Engineer: The target is a SAUR family protein from Pentapetalae: MPKKVELEGRSRAPKGHFVVYVGNEMKRFVVPTSYLKSPIFQQLLDKAAEEFGFDNQNGIVLPCDESTFNRLTAFLAKHHS

The starting nanobody, numbered sequentially, is: DVQLVESGGGLVHPGGSLRLSCAASGRTSSIYAMGWFRQAPGKDREFVAAILLRFDVTYYADSVQGRFTISRDNDKNSVYLQMNSLKPEDTAVYYCAARGPHYTIDTVGKVDYWGRGTQVTVSS

Predicted starting complex, target first:
Amino acid sequence: MPKKVELEGRSRAPKGHFVVYVGNEMKRFVVPTSYLKSPIFQQLLDKAAEEFGFDNQNGIVLPCDESTFNRLTAFLAKHHS
Amino acid sequence: DVQLVESGGGLVHPGGSLRLSCAASGRTSSIYAMGWFRQAPGKDREFVAAILLRFDVTYYADSVQGRFTISRDNDKNSVYLQMNSLKPEDTAVYYCAARGPHYTIDTVGKVDYWGRGTQVTVSS
């Protein structure tokens, strides 16, 4: 499970992490930047770029539902410690 | 249609610092990611650091994590690589890299545009 990290009253992530938004409710998740080197996560990110583009005012929006995201991030946490 | 020009390379003693710059020009509006690669003599070009330009999200090769910092100007036409605690193993030609409308740029095959490179030499 990706950690839901409380921000210091701002919409920012801790160092070494970044924010993504998932699902119909646009739920906010904080994930480690190490995921940017994971091929599975890269596929999702590049799909996001194709679907939502670069000028998305809502930040990085992933084209998956929350259950798919949770399964992916559980896998990455187990294999990327 | 995108040109990348690096600067800031040079000779430095171990433990020293250098700051590399890369100026991008041309049709840069479609560039989502920029980064740095390096190539030591006799070795393959390898990933160093990258930044997702719009979001300022950065990531690094394990060998430079904690020592190198990639950043950009607010105008989005320049990126920088601050290299601290340099080691002889960091000796290489450093290349600026850019990728079109995709976020990830951690392999040579993903790079759409390359700079000419700038030499960094870390030696006693």
């Amino acid at each position: 499970m990706p950690k839901k990290v409380e921000l210091e009253g701002r919409s920012r992530a801790p160092k070494g992490h970044f924010v993504v938004y998932v699902g119909n409710e646009m739920k906010r998740f904080v994930v480690p930047t190490s995921y940017l080197k994971s091929p599975i996560f890269q596929q999702l990110l590049d799909k996001a770029a194709e679907e939502f583009g670069f000028d998305n005012q809502n930040g990085i929006v992933l084209p998956c539902d929350e259950s798919t995201f949770n399964r992916l991030t559980a896998f990455l946490a187990k294999h990327h410690s | 249609d995108v040109q990348l020009v690096e600067s800031g390379g040079g000779l430095v003693h171990p433990g020293g610092s250098l700051r590399l710059s890369c100026a991008a020009s041309g049709r840069t509006s479609s560039i989502y990611a920029m980064g740095w690669f390096r190539q030591a003599p006799g070795k393959d070009r390898e990933f160093v650091a990258a930044i997702l330009l719009r979001f300022d999200v950065t990531y690094y090769a394990d060998s430079v994590q904690g020592r190198f910092t990639i950043s950009r100007d607010n105008d989005k036409n320049s990126v920088y690589l601050q290299m601290n605690s340099l080691k002889p193993e960091d000796t290489a030609v450093y290349y600026c890299a850019a990728r079109g409308p995709h976020y990830t740029i951690d392999t040579v095959g993903k790079v759409d545009y390359w700079g000419r490179g700038t030499q960094v030499t870390v030696s006693s």

Analyst: All structures and effects here are computed, and none has been confirmed by experiment.

Engineer: The first round is p.Phe55Ile + p.His102Asn. The binder's Phe55, in CDR2, rests on target Gly59 and Ile60, while His102, in CDR3, touches target Asp46 and hydrogen-bonds to Glu50. What happens?

Analyst: Predicted binding is greatly reduced, and no reliable complex emerges. Either lost ring could be responsible.

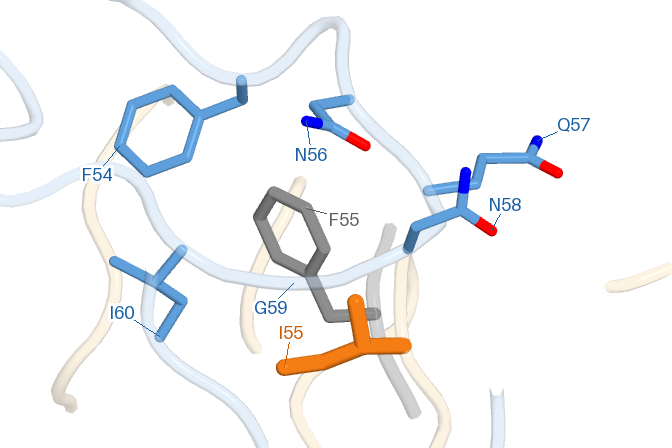
Position 55 in p.Phe55Ile near target Gly59 and Ile60, with the old side chain gray, the new one orange and target residues blue. Each close-up shows one of several predicted models, with close polar atoms joined by dashes; the text counts only contacts that most of the models share.

Engineer: What about p.Tyr59Asn + p.Lys110Phe? Tyr59 in CDR2 lies against target Leu36 and Lys37, and Lys110 in CDR3 hydrogen-bonds to target Gln42.

Analyst: A large predicted loss, with the binder's placement uncertain. Asparagine offers less packing surface and phenylalanine cannot donate that bond, but their effects are inseparable here.

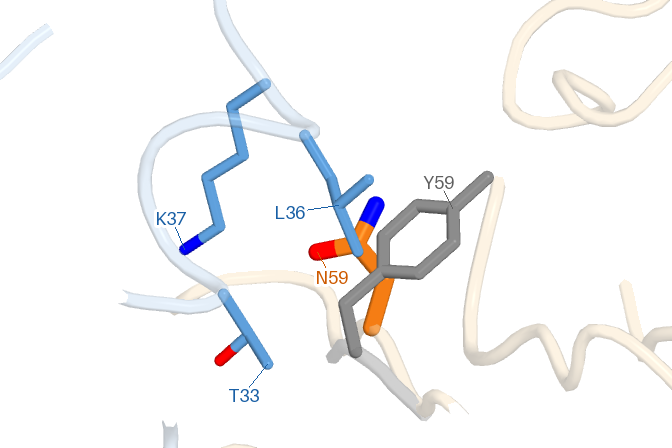
The p.Tyr59Asn site with target Thr33, Leu36 and Lys37.

Engineer: Next is p.Phe55Tyr + p.Pro101Lys. Phe55 covers target Gly59 and Ile60; Pro101 in CDR3 grazes target Ala49.

Analyst: Predicted binding is improved, and this becomes the baseline. Tyr55 keeps the packing and adds a hydrogen bond to the target's Phe54 backbone, plausibly through its hydroxyl. Lys101 leans on that same Phe54, and Tyr103 reaches target Ile60, although Arg99 loses its salt bridge to target Asp46. Neither substitution can take sole credit.

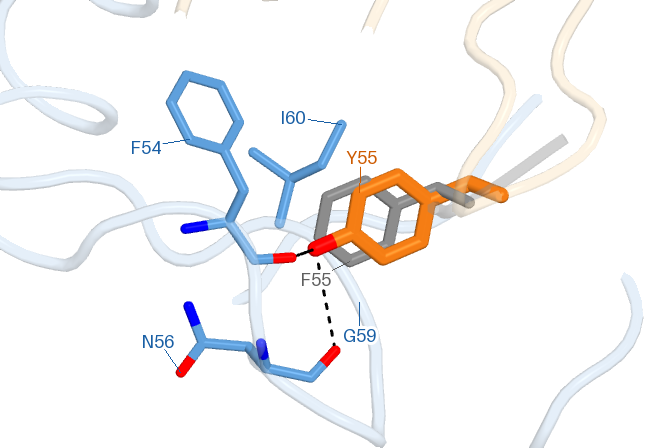
Position 55 in p.Phe55Tyr beside target Phe54, Gly59 and Ile60.

Engineer: And p.Tyr59Leu + p.Thr104Ile? Tyr59 contacts target Leu36 and Lys37, while Thr104 in CDR3 now only brushes target Leu36, Gln42 and Leu45.

Analyst: That pair is disfavored by the calculation. Leu59 retains both partners and Ile104 sits more closely against all three of its neighbors, so the contacts leave the loss unexplained.

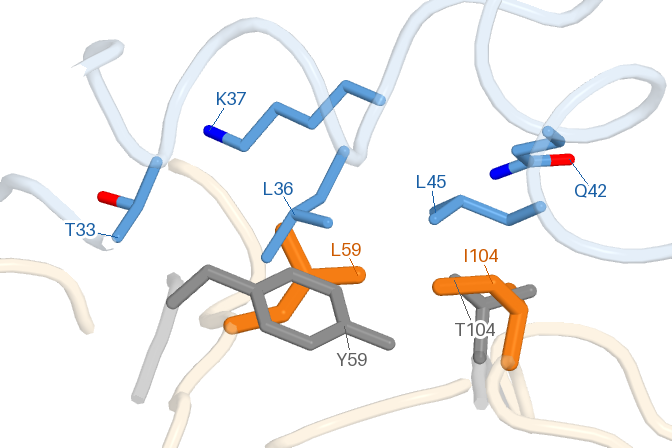
The p.Tyr59Leu + p.Thr104Ile sites with target Leu36, Lys37, Gln42 and Leu45.

Engineer: How does p.Thr104Ile fare alone, replacing that light touch on target Leu36, Gln42 and Leu45?

Analyst: Predicted binding is essentially unchanged, so the baseline stays. Isoleucine packs against all three, but Tyr59 loses contact with target Lys37. Extra hydrophobic surface here seems merely tolerated.

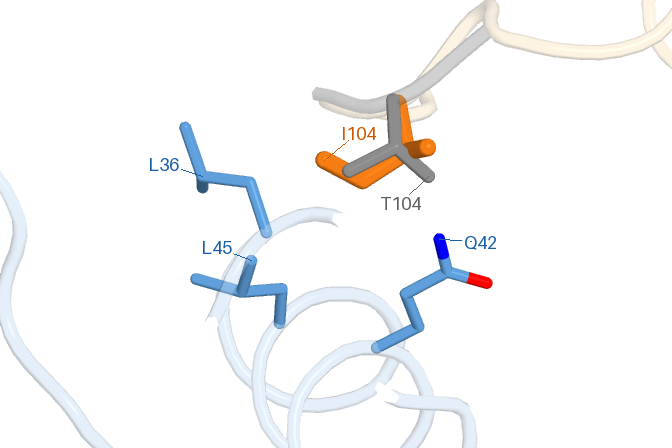
Position 104 in p.Thr104Ile among target Leu36, Gln42 and Leu45.

Engineer: Then p.Tyr55Ala. The tyrosine bonds to the target's Phe54 backbone and covers its Gly59 and Ile60.

Analyst: This is expected to reduce affinity sharply. Alanine keeps only Ile60. The binder's Arg99 and His102 recover contacts with target Asp46, but these apparently cannot replace the ring and its hydrogen bond.

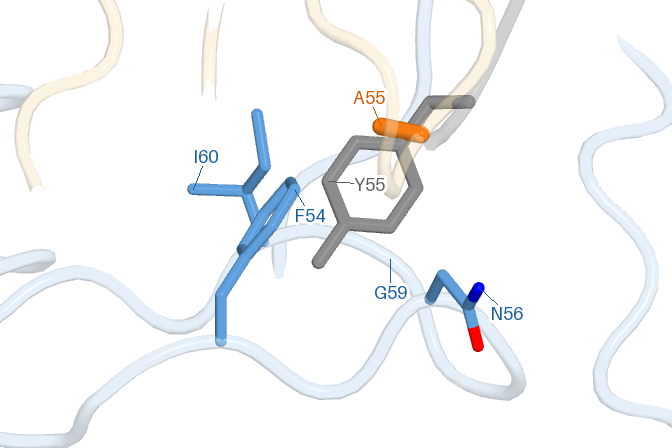
The p.Tyr55Ala site facing target Phe54, Gly59 and Ile60.

Engineer: Consider p.Lys101Leu + p.Tyr103Ile in CDR3. Lys101 touches target Phe54. Tyr103 contacts target Leu45, Ala49, Phe54 and Ile60, and hydrogen-bonds to the Gly53 backbone.

Analyst: It is predicted to bind far worse, without a dependable pose. Isoleucine lacks tyrosine's reach and hydroxyl, a likely cause, though Leu101 may contribute.

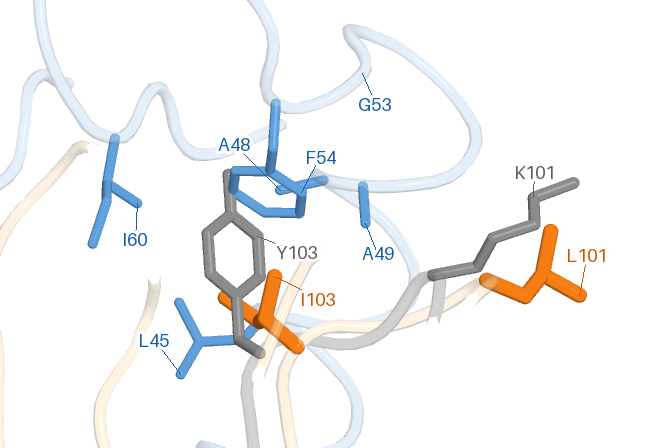
The p.Lys101Leu + p.Tyr103Ile sites with target Leu45, Ala49, Gly53, Phe54 and Ile60.

Engineer: What of p.Tyr55Val + p.Lys110Phe? Tyr55 holds the target loop at Phe54, Gly59 and Ile60, and Lys110 bonds to target Gln42.

Analyst: The calculation strongly disfavors it. Val55 still meets Gly59 and Ile60, but Phe110 only skims Gln42. Both hydrogen bonds disappear, and either could matter.

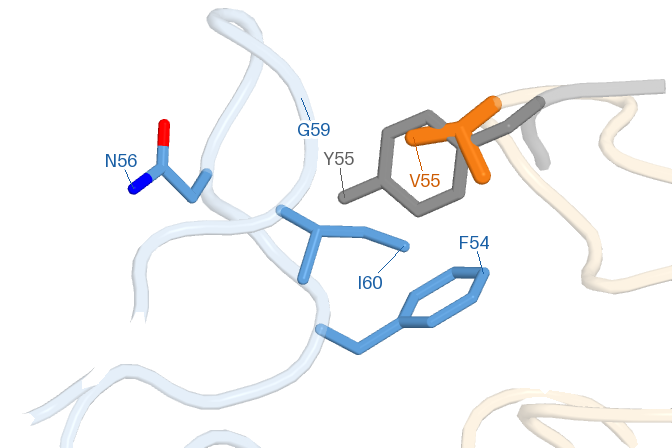
Position 55 in p.Tyr55Val near target Phe54, Gly59 and Ile60.

Engineer: Now p.Tyr59Val + p.Asp106Asn. Tyr59 rests on target Leu36 and Lys37; Asp106 in CDR3 hydrogen-bonds to target Gln42.

Analyst: Predicted binding is reduced. Val59 keeps only Lys37, and Asn106 has no stable partner. The binder shifts, taking Tyr55 off target Gly59 and Ile60, and Val57 off target Phe18. One or both original residues may help set its orientation.

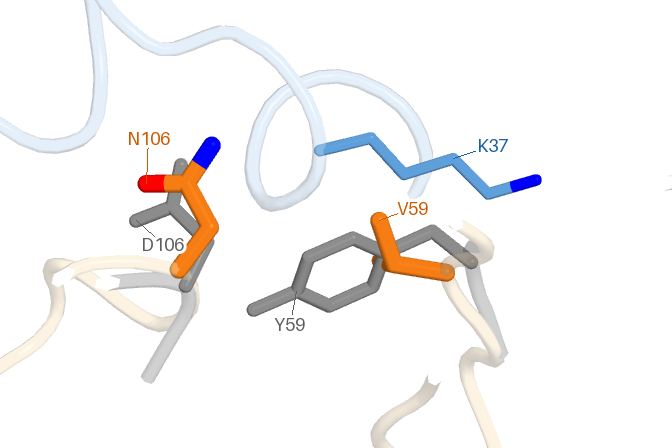
The p.Tyr59Val + p.Asp106Asn variant near target Lys37, with the old binder laid onto the new pose.

Engineer: And p.Tyr32Phe + p.Thr58Tyr? Tyr32 in CDR1 sits against target Phe54, while Thr58 in CDR2 scarcely reaches target Thr33.

Analyst: A predicted loss. Phe32 keeps its contact and Tyr58 remains marginal despite its size, so the contacts offer no clear explanation.

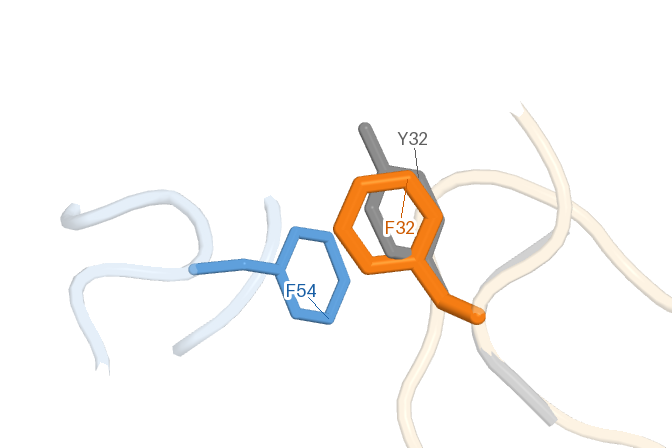
The p.Tyr32Phe site beside target Phe54.

Engineer: Take p.Arg54Ser + p.Asp106Ser. The binder's Arg54, in CDR2, hydrogen-bonds to the target's Phe54 backbone, and Asp106 to target Gln42.

Analyst: Predicted binding drops steeply. Ser54 just brushes target Asn56, and Ser106 finds no lasting contact. The pose moves, again pulling Tyr55 and Val57 from their usual partners. The serines are probably too short to preserve those bonds.

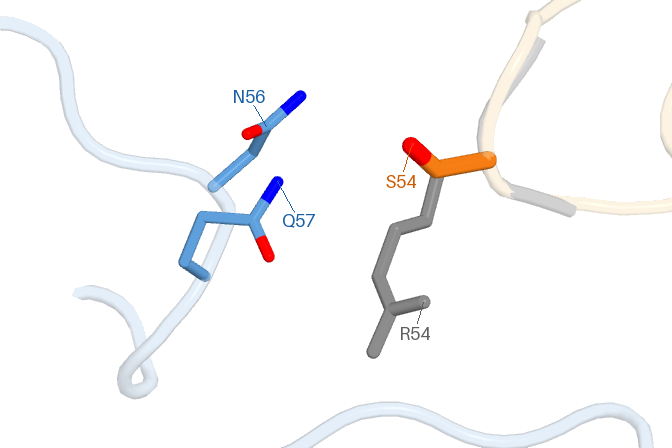
Position 54 in p.Arg54Ser near target Asn56 and Gln57, with the old binder laid onto the new pose.

Engineer: What does p.Tyr59Leu do by itself, where the ring lies on target Leu36 and Lys37?

Analyst: It gives a large predicted loss, larger than when paired with p.Thr104Ile. Leucine still touches both residues, so the cause is unclear. A broad, flat ring may fit this helix better than a branched chain.

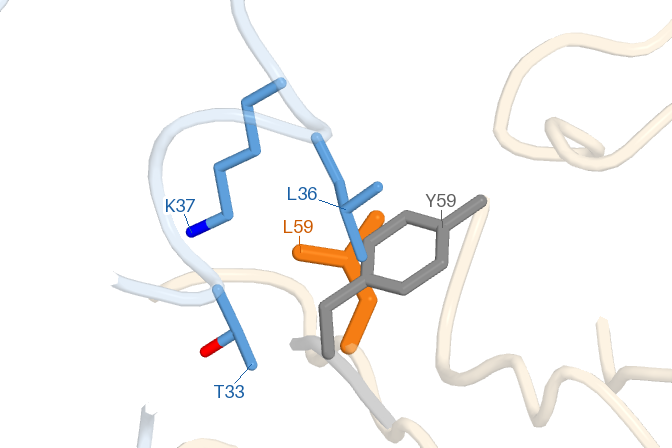
The p.Tyr59Leu site against target Thr33, Leu36 and Lys37.

Engineer: Next, p.Val57Arg + p.Thr104Ser. Val57 in CDR2 contacts Phe18 on a target strand, and Thr104 lightly touches target Leu36, Gln42 and Leu45.

Analyst: It is strongly disfavored by the calculation, which finds no trustworthy arrangement. A long, charged arginine probably suits that hydrophobic patch poorly, but the serine's share is unknown.

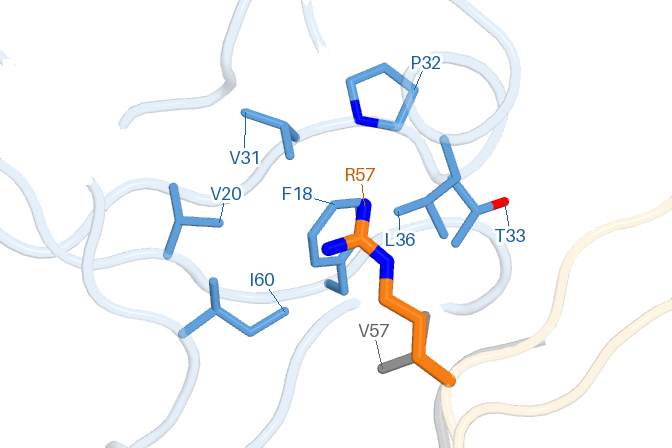
Position 57 in p.Val57Arg near target Phe18, Leu36 and Ile60, with the variant laid onto the earlier pose.

Engineer: How about p.Arg54Ile, at the arginine that bonds to the target's Phe54 backbone?

Analyst: That is expected to reduce affinity. Isoleucine settles against target Phe54, Gly59 and Ile60 as the pose shifts, but its side chain cannot hydrogen-bond. This position seems to prefer a long polar residue.

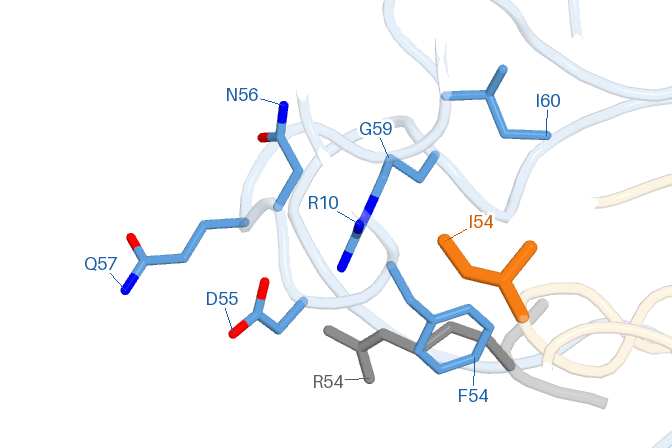
The p.Arg54Ile site with target Phe54, Gly59 and Ile60.

Engineer: Then p.Tyr32Arg + p.Leu52Ile. Tyr32 leans on target Phe54, and Leu52 in CDR2 grazes target Leu36 and Ile60.

Analyst: This pair is predicted to bind better and becomes the baseline. Arg32 keeps the Phe54 contact, and Ile52 packs against Leu36. Closer hydrophobic fit could help, as could positive charge near target Asp55, but neither is isolated.

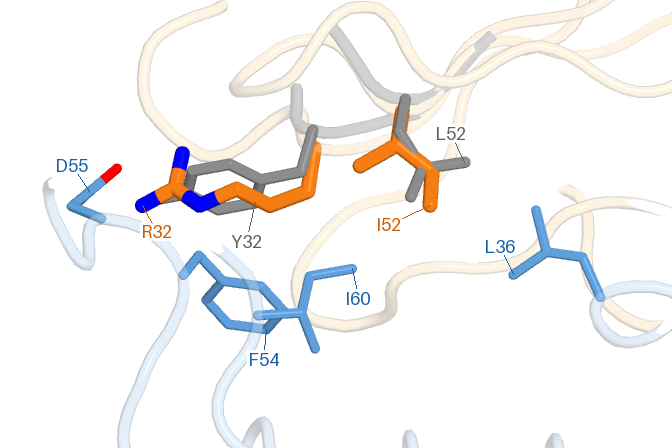
The p.Tyr32Arg + p.Leu52Ile sites with target Leu36, Phe54, Asp55 and Ile60.

Engineer: What follows from p.Val57Glu, where valine meets target Phe18?

Analyst: Predicted binding is greatly reduced. Glutamate still touches Phe18, but placing a carboxylate against that nonpolar surface is probably costly. Elsewhere, Arg54 loses a salt bridge to target Asp55, and His102 its hydrogen bond to target Asp46.

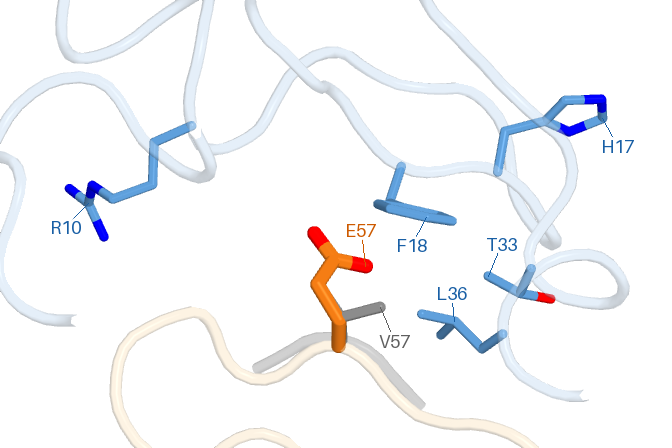
Position 57 in p.Val57Glu near target Phe18, Thr33 and Leu36.

Engineer: And p.His102Val? In the baseline, His102 hydrogen-bonds to target Asp46.

Analyst: A large predicted loss, with no convincing pose. Valine has no side-chain donor for the aspartate, which suggests this polar link helps anchor CDR3.

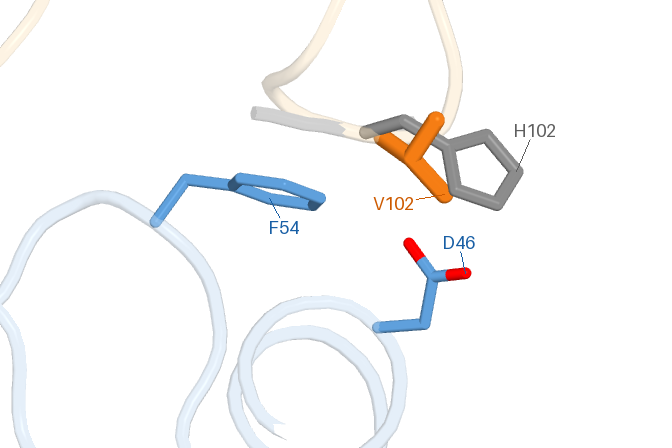
The p.His102Val site near target Asp46 and Phe54, with the variant laid onto the earlier pose.

Engineer: What about p.Val57Ile, at the valine resting on target Phe18?

Analyst: It is expected to enhance affinity and is carried forward. Isoleucine keeps the Phe18 contact, and its extra carbon probably fills the space better while staying nonpolar, unlike glutamate or arginine.

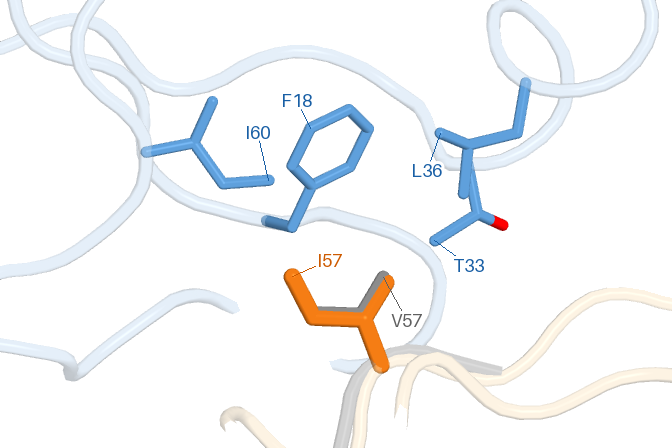
Position 57 in p.Val57Ile among target Phe18, Thr33, Leu36 and Ile60.

Engineer: Which design comes out best overall?

Analyst: The one carrying p.Tyr32Arg + p.Leu52Ile + p.Phe55Tyr + p.Val57Ile + p.Pro101Lys. It has a confidently modelled interface and is predicted to bind far better than the start.

Its sequence is: DVQLVESGGGLVHPGGSLRLSCAASGRTSSIRAMGWFRQAPGKDREFVAAIILRYDITYYADSVQGRFTISRDNDKNSVYLQMNSLKPEDTAVYYCAARGKHYTIDTVGKVDYWGRGTQVTVSS

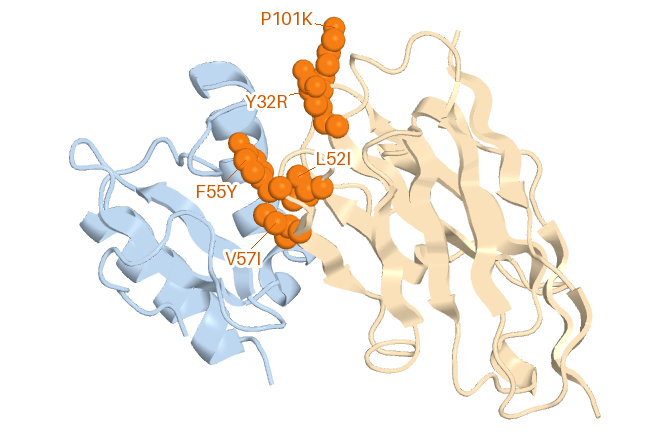
The final complex, with the target pale blue, the binder pale orange and side chains that differ from the start as orange spheres.

Engineer: So what does this target want from a binder?

Analyst: The predictions favor well-fitted hydrophobic packing supported by specific polar bonds. The binder's Tyr55 and Tyr103 both contact target Ile60 while hydrogen-bonding to the backbone of the loop around Phe54. Tyr59 covers target Leu36 and Lys37, with the framework's Tyr60 backbone and Asp62 also engaging Lys37. Branched nonpolar residues suit position 57, against target Phe18, and probably position 52, against Leu36.

Among polar contacts, the favored design has Arg32 and Arg54 forming salt bridges with target Asp55, His102 bonding to Asp46, and Asp106 and Lys110 bonding to Gln42. Position 104 accepts threonine or isoleucine.

The calculations argue against shrinking the rings at 55 and 59, putting charge at 57, or making 54 or 102 aliphatic. They also suggest keeping Tyr103, Asp106 and Lys110, though those were only changed in pairs.